# Stepwise mutation of a nanobody against a GIN domain-containing adhesin head

## The target and its site

The target was an auto-transporter adhesin head GIN domain-containing protein from Chitinophagaceae, a family of bacteria; the sequence used may be a single domain of it.

Target sequence: MKKQILLFIACFTGAMAFAQNAAKELFSNNSSRIAVNERAVNNLFSTTKGQTANLFLEGIGQLEILVNMNEWNEEKVRTIGGKLKGMEDAIITITQMDQPGSLIYEGSIISARKNSAFKITTSNGQVFFEKTEKDKIIVTD

The site was built mostly from β-strands. Greasy target residues such as V77, M97 and I110 lay among polar and charged ones, including the acidic E71, E74 and E106 and the basic K83 and K119. A short helix (I137, I138) and nearby loop residues completed it.

The binder was a nanobody, a single antibody domain that binds mainly through three loops, CDR1 to CDR3. Its residues are numbered sequentially along the chain shown, not by an antibody scheme.

Starting binder sequence: QVQLVESGGGLVQVGGSLRLSCVVSGSVIIMPGIGWYRQAPGKRREMVADIFLFGTTRYAGSVKGRFTISRDNAKKTSYLQMNNVKPEDTGVYYCRLVFFGTYWGQGTQVTVSS

Modelled complex:
């Protein structure tokens, strides 16, 4: 029991250092497109509403997502959503489409205070976070 | 609150074409994924086509190659282009939000006649 607690704390210090800056780093980073491990994205969907999910982005760090939605729309369509820790106005939403032989993801990250946003897309089995201008993905009346 | 309004239904002859529209009204930031369903008398409501945030589509096998789903984000509208229609395409067509299955429109009747 004490060994597990000490090991947990040591792992936490490393992860917490990345998580403290990851949301801000994501929006300030100059990369236009970030490849994200599909299995890591899939693992987000096991996170219960009210809990925190973690997503590692190479070159950025560990995003922490306070999950406030994880729901099935249909037998084969599921949506997870939440807020990014460290940037409370940033909302992430990802929809998973479970099709024979593949999983397809689409989603967005939007912040009220930023002019940039992210599209989340799947291309050839690979998930991407693609930086874009917010005006390109929001709807105007 | 988000509202969905279907239009464009009517009478169409076998082999003909018809275009349905689904207008999304209310406060949306991103045009949501839109799905089309249909229900014939005495049958369950069945999926016809979906279009997601960035253009990924899927179709029921019975309509693939004949129907095309599309979206116009500026008009907050999804379209279902029905070509080469068959008698079994008769029914009430509904649109819905893909992410939130409880948001349905009122439906629009499509009747295919010989």
């Amino acid at each position: 029991m004490k060994k597990q607690i000490l090991l947990f704390i040591a792992c936490f210090t490393g992860a917490m250092a990345f998580a403290q800056n990851a949301a801000k780093e994501l929006f300030s980073n100059n990369s236009s497109r970030i490849a994200v491990n599909e299995r890591a994205v899939n693992n987000l969907f096991s996170t219960t509403k009210g809990q925190t999910a973690n997503l590692f982005l190479e070159g950025i760090g560990q995003l922490e997502i306070l999950v406030n939605m994880n729901e099935w729309n249909e037998e084969k369509v599921r949506t997870i959503g939440g807020k990014l820790k460290g940037m409370e106005d940033a909302i992430i939403t990802i929809t998973q489409m479970d099709q024979p032989g593949s999983l397809i993801y689409e989603g967005s990250i939007i912040s009220a205070r930023k002019n940039s946003a992210f599209k989340i897309t799947t291309s050839n089995g690979q998930v991407f976070f693609e930086k874009t201008e917010k005006d390109k993905i929001i709807v105007t009346d | 609150q988000v509202q969905l309004v279907e239009s464009g239904g009517g009478l169409v002859q076998v082999g003909g074409s018809l275009r349905l529209s689904c207008v999304v009204s209310g406060s949306v930031i991103i045009m949501p994924g839109i799905g089309w369903y249909r229900q014939a008398p005495g049958k369950r409501r069945e999926m016809v086509a979906d279009i997601f945030l960035f253009g990924t589509t899927r179709y029921a096998g019975s309509v693939k190659g004949r129907f095309t789903i599309s979206r116009d984000n500026a008009k907050k509208t999804s379209y279902l282009q029905m070509n080469n229609v068959k008698p079994e395409d008769t029914g009430v067509y509904y649109c819905r939000l893909v992410f939130f299955g409880t948001y349905w429109g009122q439906g629009t009747q499509v009747t295919v006649s010989s």

All structures and all effects on binding described here were computed by a prediction model; none was measured in the laboratory. Each step was compared with the best design so far, called the baseline.

## V98F

The first step replaced V98, in CDR3 of the binder, with phenylalanine. With V98F, the association of the binder with the target was predicted to improve, and the mutation was carried forward. In the starting design, V98 had met the target only through a hydrogen bond from its backbone to N73. The new F98 packed against target residues W72 and N73, while a salt bridge between the binder's R96 and the target's E74 disappeared. The likely reason is that the large aromatic ring covered more of this surface than valine could.

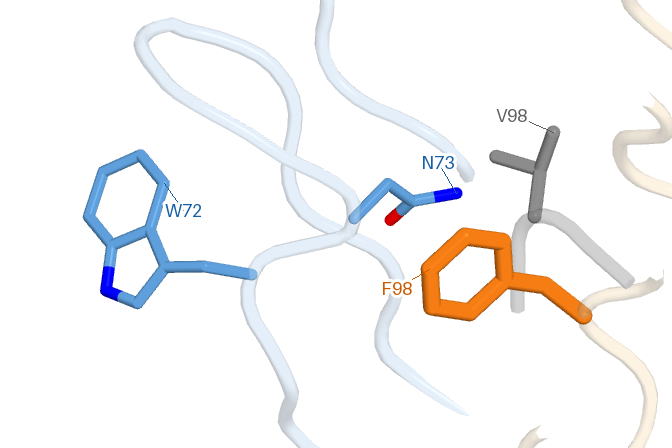
Close-up of V98F with target residues W72 and N73; the old side chain is gray, the new one orange and the target's residues blue, with the old binder laid onto the new pose. Here and below, any dashes link polar atoms that lie close in one sampled model; the discussion ignores those that don't recur across predictions.

## D50E and F54Y

Two CDR2 mutations were made together: D50E and F54Y. Carrying both, the complex was predicted to be about as stable as the baseline, which was kept. Residue 50 remained an acid close to the target's acidic E74. Y54 retained the packing of F54 on E106, K119 and T121, added contacts with G107 and I137, and formed a side-chain hydrogen bond to the backbone of G107. Elsewhere, the binder's Y37 lost its hydrogen bond to E74. Both replacements were chemically conservative, which may be why little changed overall.

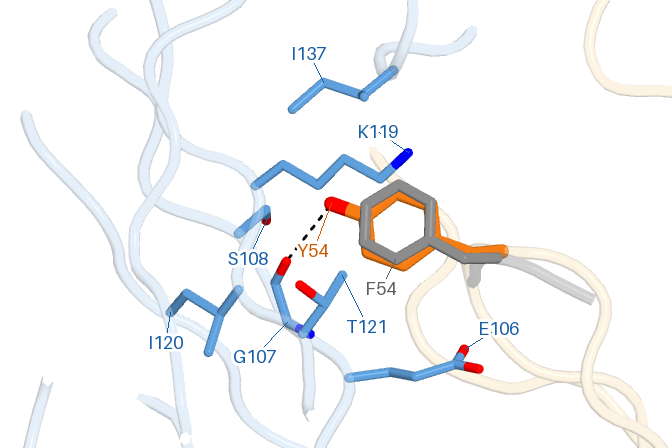
Close-up of F54Y with target residues E106, G107, S108, K119, I120, T121 and I137.

## F52R

This step exchanged F52, in CDR2, for arginine. The binder with F52R was predicted to underperform the baseline by a wide margin, and the mutation was dropped. F52 had packed on V77, T95 and M97 of the target. With arginine the model settled on no reliable placement, so there were no new contacts to compare. A plausible reason is that a long, charged side chain is a poor substitute for an aromatic ring beside V77 and M97.

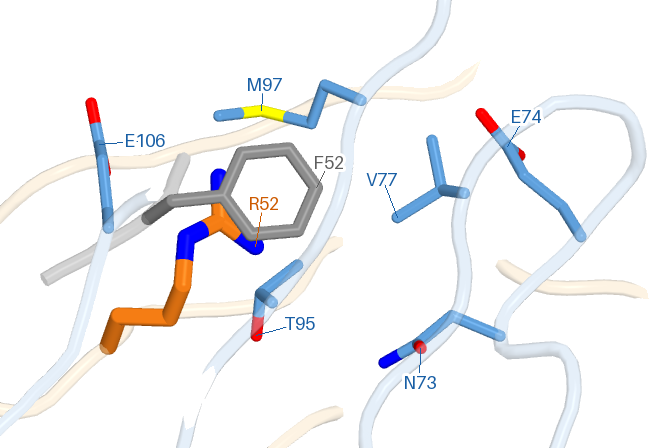
Close-up of F52R with target residues N73, E74, V77, T95, M97 and E106.

## D50G

D50, in CDR2, was next changed to glycine, alone. When D50G was introduced, the model predicted much looser binding, and the baseline stood. The only contact noted for D50 was an unfavorable one, its negative charge lying close to that of E74 on the target. Removing that charge might have been expected to help, yet the binder could no longer be placed with confidence. The contacts do not explain this; glycine's added backbone flexibility is one possible cause.

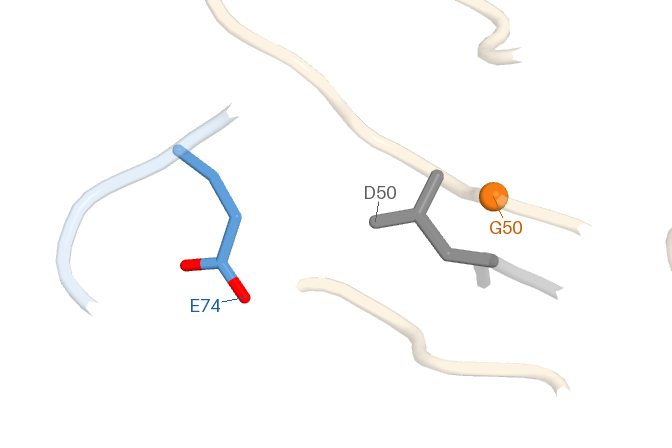
Close-up of D50G with target residue E74.

## L53G

The neighboring CDR2 mutation L53G was also tried alone. The L53G variant was predicted to lose affinity for the target, and it was not kept. L53 had packed on G107 and hydrogen-bonded through its backbone to E106. G53 kept the backbone bond but lost the packing, and the binder's I30 and P32 lost their contacts with I138 and T93. The missing hydrophobic side chain probably accounts for at least part of the decline.

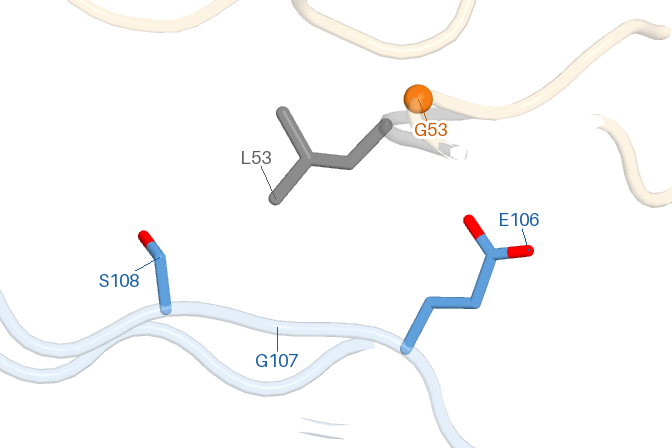
Close-up of L53G with target residues E106, G107 and S108.

## F54A and F98P

This step paired F54A in CDR2 with F98P in CDR3. With both in place, the association with the target was predicted to deteriorate badly, and neither was retained. In the baseline, F54 had packed on E106, K119 and T121, and F98 on W72 and N73. The pair left no dependable pose. Each mutation removed an aromatic side chain from the interface, and proline also restricts the backbone, but the result cannot be assigned to either one.

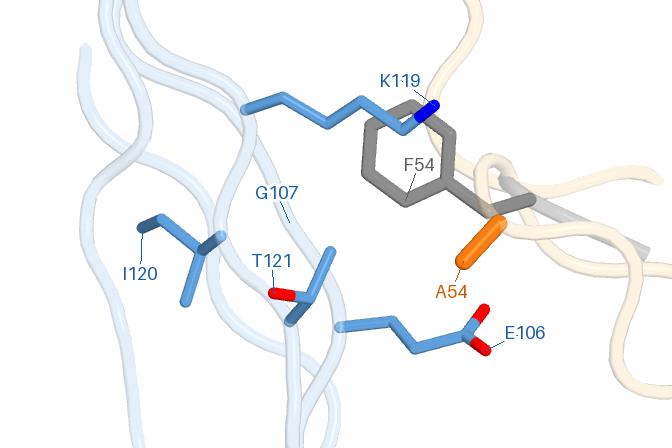
Close-up of F54A with target residues E106, G107, K119, I120 and T121.

## F54L

Position 54 was then changed to leucine, with F98 left in place. Carrying F54L, the complex was predicted to be more stable than the baseline, and the mutation joined V98F in the new one. L54 kept the backbone hydrogen bond to E106 and the packing on E106 and K119, but gave up T121. Nearby, the binder's F52 gained a contact with N73 and L53 one with S108, while Y37 and R58 each lost a hydrogen bond. Leucine is smaller than phenylalanine but still hydrophobic, which may be enough here; the mixed contacts do not show clearly why it did better.

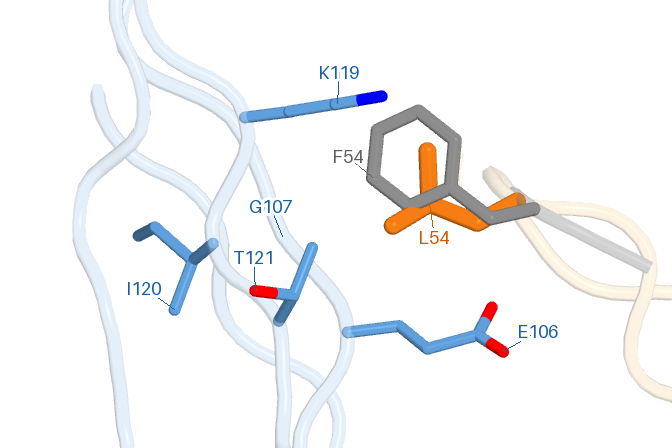
Close-up of F54L with target residues E106, G107, K119, I120 and T121.

## F100M

In CDR3, F100 was replaced by methionine. The binder with F100M was predicted to underperform the baseline, which therefore remained unchanged. F100 had packed on five target residues: N68, M69, G81, I91 and T93. M100 touched only N68 and I91. Methionine is hydrophobic too, but its slim, flexible chain probably could not replace the broad face of the aromatic ring.

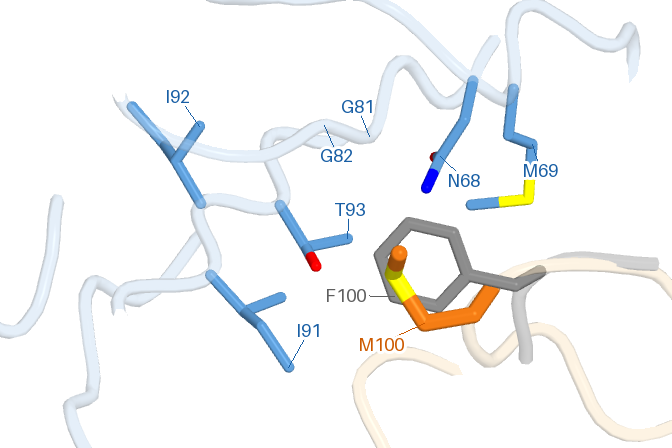
Close-up of F100M with target residues N68, M69, G81, G82, I91, I92 and T93.

## R58I

R58, at the end of CDR2, was changed to isoleucine. When R58I was introduced, the model predicted tighter binding, and the mutation was carried forward. R58 had formed a salt bridge with the target's E74 and packed on V77; I58 kept only the packing. Around it, the binder's D50 hydrogen-bonded to N73 and no longer lay close to E74, and R96 formed a salt bridge with E71. A hydrophobic side chain beside V77 may suit this spot, and the changes nearby may have made up for the lost salt bridge.

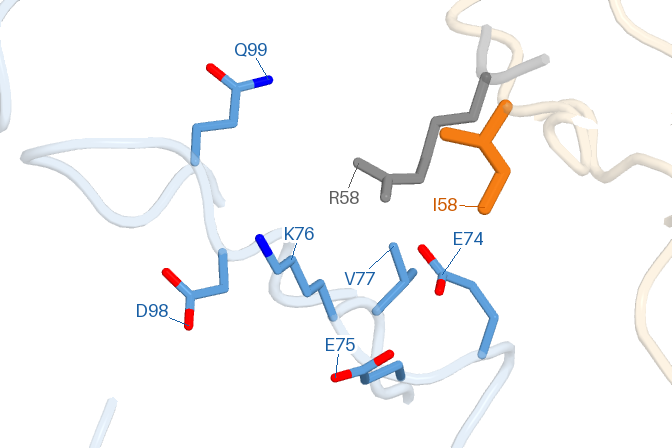
Close-up of R58I with target residues E74, E75, K76, V77, D98 and Q99.

## V28E and I29L

Two adjacent CDR1 residues were changed together: V28E and I29L. The double variant was predicted to gain affinity for the target, and both mutations entered the baseline. V28 had made no steady contact, whereas E28 packed on the target's A112. I29 had packed on I110 and I138, but L29 held no lasting contact. The gain at one position and the loss at the other do not explain the improvement, and the two effects cannot be separated.

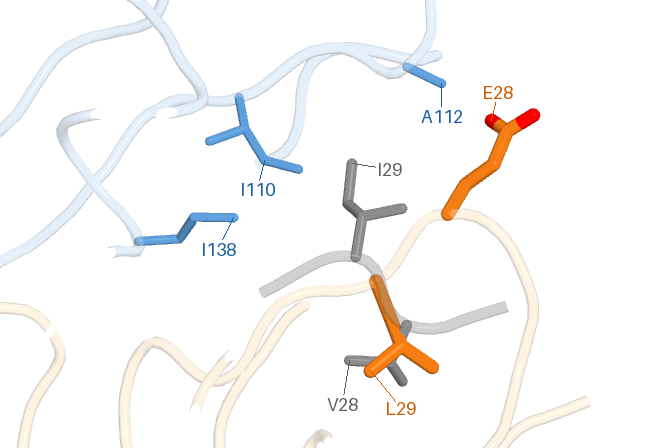
Close-up of V28E and I29L with target residues I110, A112 and I138.

## F100M and T102V

F100M was tried again on the newer baseline, now with T102V, also in CDR3. With the pair, the association with the target was predicted to deteriorate severely, and the baseline was kept. M100 still packed on N68, G82, K83 and I91, but its backbone no longer hydrogen-bonded to N68. V102 packed on E71 just as T102 had. Polar links elsewhere also vanished, including the R96 salt bridge with E71 and the D50 hydrogen bond to N73. The loss of these links fits the decline, though the share of each mutation is unknown.

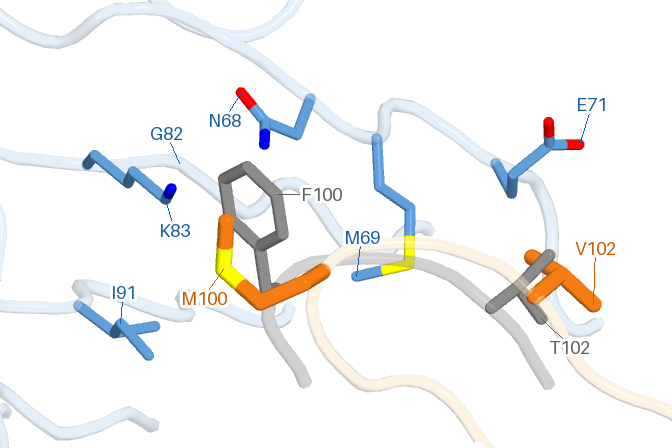
Close-up of F100M and T102V with target residues N68, M69, E71, G82, K83 and I91.

## L53I and F100L

This step combined L53I in CDR2 with F100L in CDR3. Carrying both, the complex was predicted to be less stable than the baseline, and neither was adopted. I53 packed on I138 instead of I137, a small shift. L100 kept K83 and I91 but lost its contacts with N68 and G82, including the backbone hydrogen bond to N68. The smaller, non-aromatic side chain at position 100 may have contributed, but the pair was not separated.

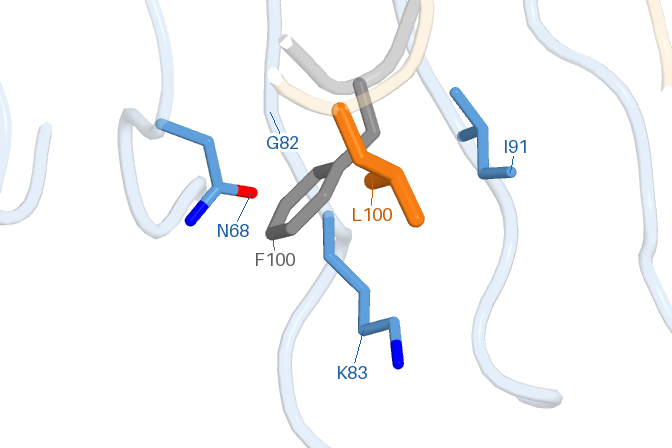
Close-up of F100L with target residues N68, G82, K83 and I91.

## T56E and F98L

T56E in CDR2 was paired with F98L in CDR3. The binder with both was predicted to underperform the baseline by far, and the pair was rejected. T56 had packed on M97 and hydrogen-bonded to E106, while F98 had packed on M69, N73 and T79. No trustworthy pose emerged for the variant. Glutamate at position 56 would bring a negative charge toward the acidic E106, a likely source of repulsion, but the contribution of F98L remains open.

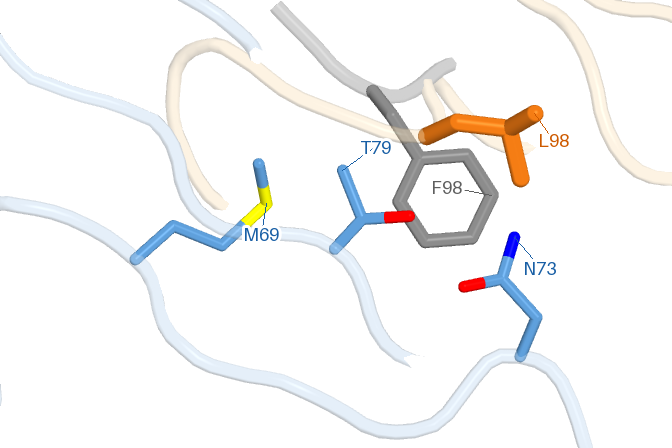
Close-up of F98L with target residues M69, N73 and T79, the variant laid onto the earlier design's pose.

## F98S and G101L

Two CDR3 mutations, F98S and G101L, were introduced together. The model predicted looser binding than the baseline, so neither was kept. S98 was left with only marginal contact where F98 had packed on M69, N73 and T79. L101 lay no closer to N68 and M69 than G101 had, and the binder's R96 lost its hydrogen bond to the backbone of W72. Serine is probably too small and polar to replace the ring, although the effect of G101L was not tested separately.

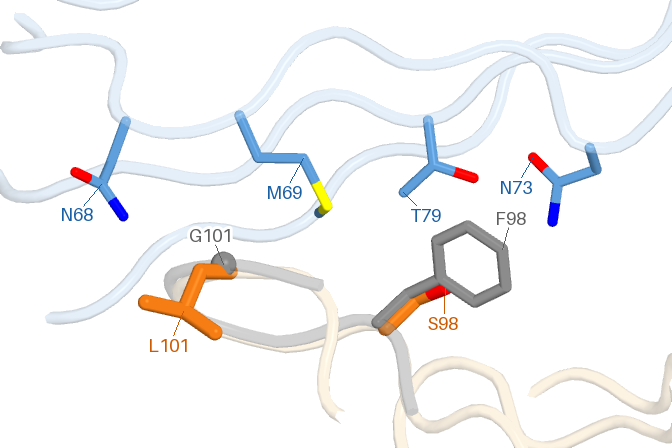
Close-up of F98S and G101L with target residues N68, M69, N73 and T79.

## F100S

Position 100 was changed once more, this time to serine alone. The F100S variant was predicted to lose affinity for the target, and the baseline stood. S100 still touched G82, K83 and I91, and its backbone hydrogen-bonded to that of G82, but its contacts with N68 were gone. The new backbone bond evidently did not compensate, perhaps because so little side chain remained to pack.

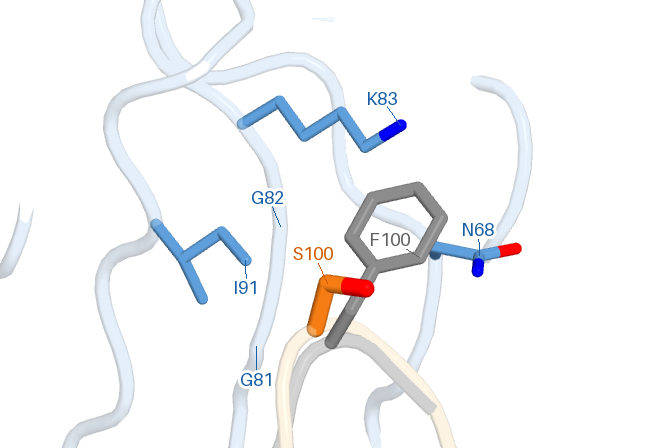
Close-up of F100S with target residues N68, G81, G82, K83 and I91.

## D50H and T102Y

The last step joined D50H in CDR2 with T102Y in CDR3. With both, the association with the target was predicted to deteriorate greatly, and the baseline was left intact. D50 had hydrogen-bonded to N73, and T102 had packed on E71. The variant gave no pose that could be relied on. Both new side chains are bulkier than the old ones and may have fitted poorly, but the result cannot be divided between them.

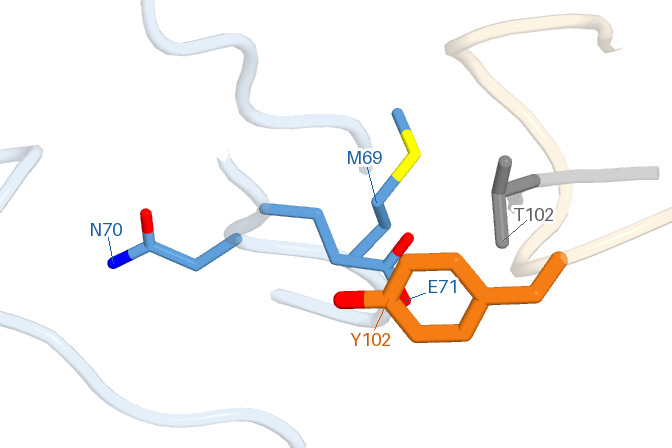
Close-up of T102Y with target residues M69, N70 and E71, the variant laid onto the earlier design's pose.

## The final design

The best design overall carried V28E, I29L, F54L, R58I and V98F, and was predicted to bind far better than the starting nanobody.

Final binder sequence: QVQLVESGGGLVQVGGSLRLSCVVSGSELIMPGIGWYRQAPGKRREMVADIFLLGTTIYAGSVKGRFTISRDNAKKTSYLQMNNVKPEDTGVYYCRLFFFGTYWGQGTQVTVSS

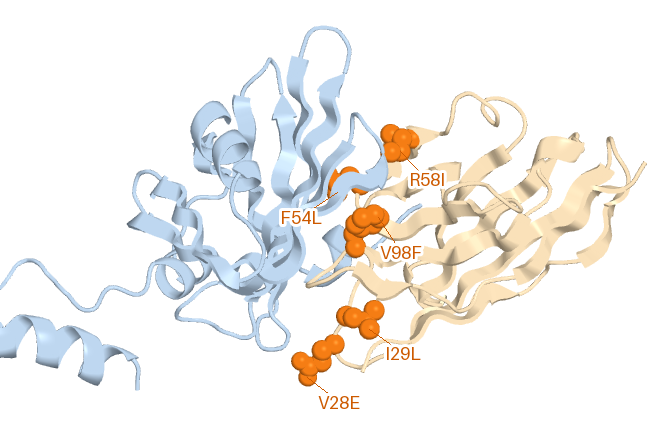
The whole final complex, with the target in pale blue, the binder in pale orange and the side chains that differ from the start as orange spheres.

## What this target wants from a binder

The predictions favored a largely hydrophobic binding face with a few well-placed polar contacts. In CDR3, position 100 called for phenylalanine: methionine and serine each did worse alone, and leucine did worse alongside L53I. Phenylalanine also served best at position 98, where it improved on valine; proline, leucine and serine all appeared in losing pairs, so their own effects are less certain.

In CDR2, F52 belonged beside V77, T95 and M97, and arginine there should be avoided. Position 53 favored a hydrophobic side chain over glycine. Position 54 favored leucine, with phenylalanine and tyrosine workable; alanine failed only in company with F98P. Isoleucine suited position 58, next to V77, better than arginine did.

Among the polar positions, D50 was best kept, since glycine alone was very damaging, whereas glutamate was tolerated alongside F54Y. T56 and T102 were also safest unchanged, though their replacements were tested only in pairs. Near E106, added negative charge looks unwise. In CDR1, E28 and L29 were favored together, with no evidence as to which mattered more.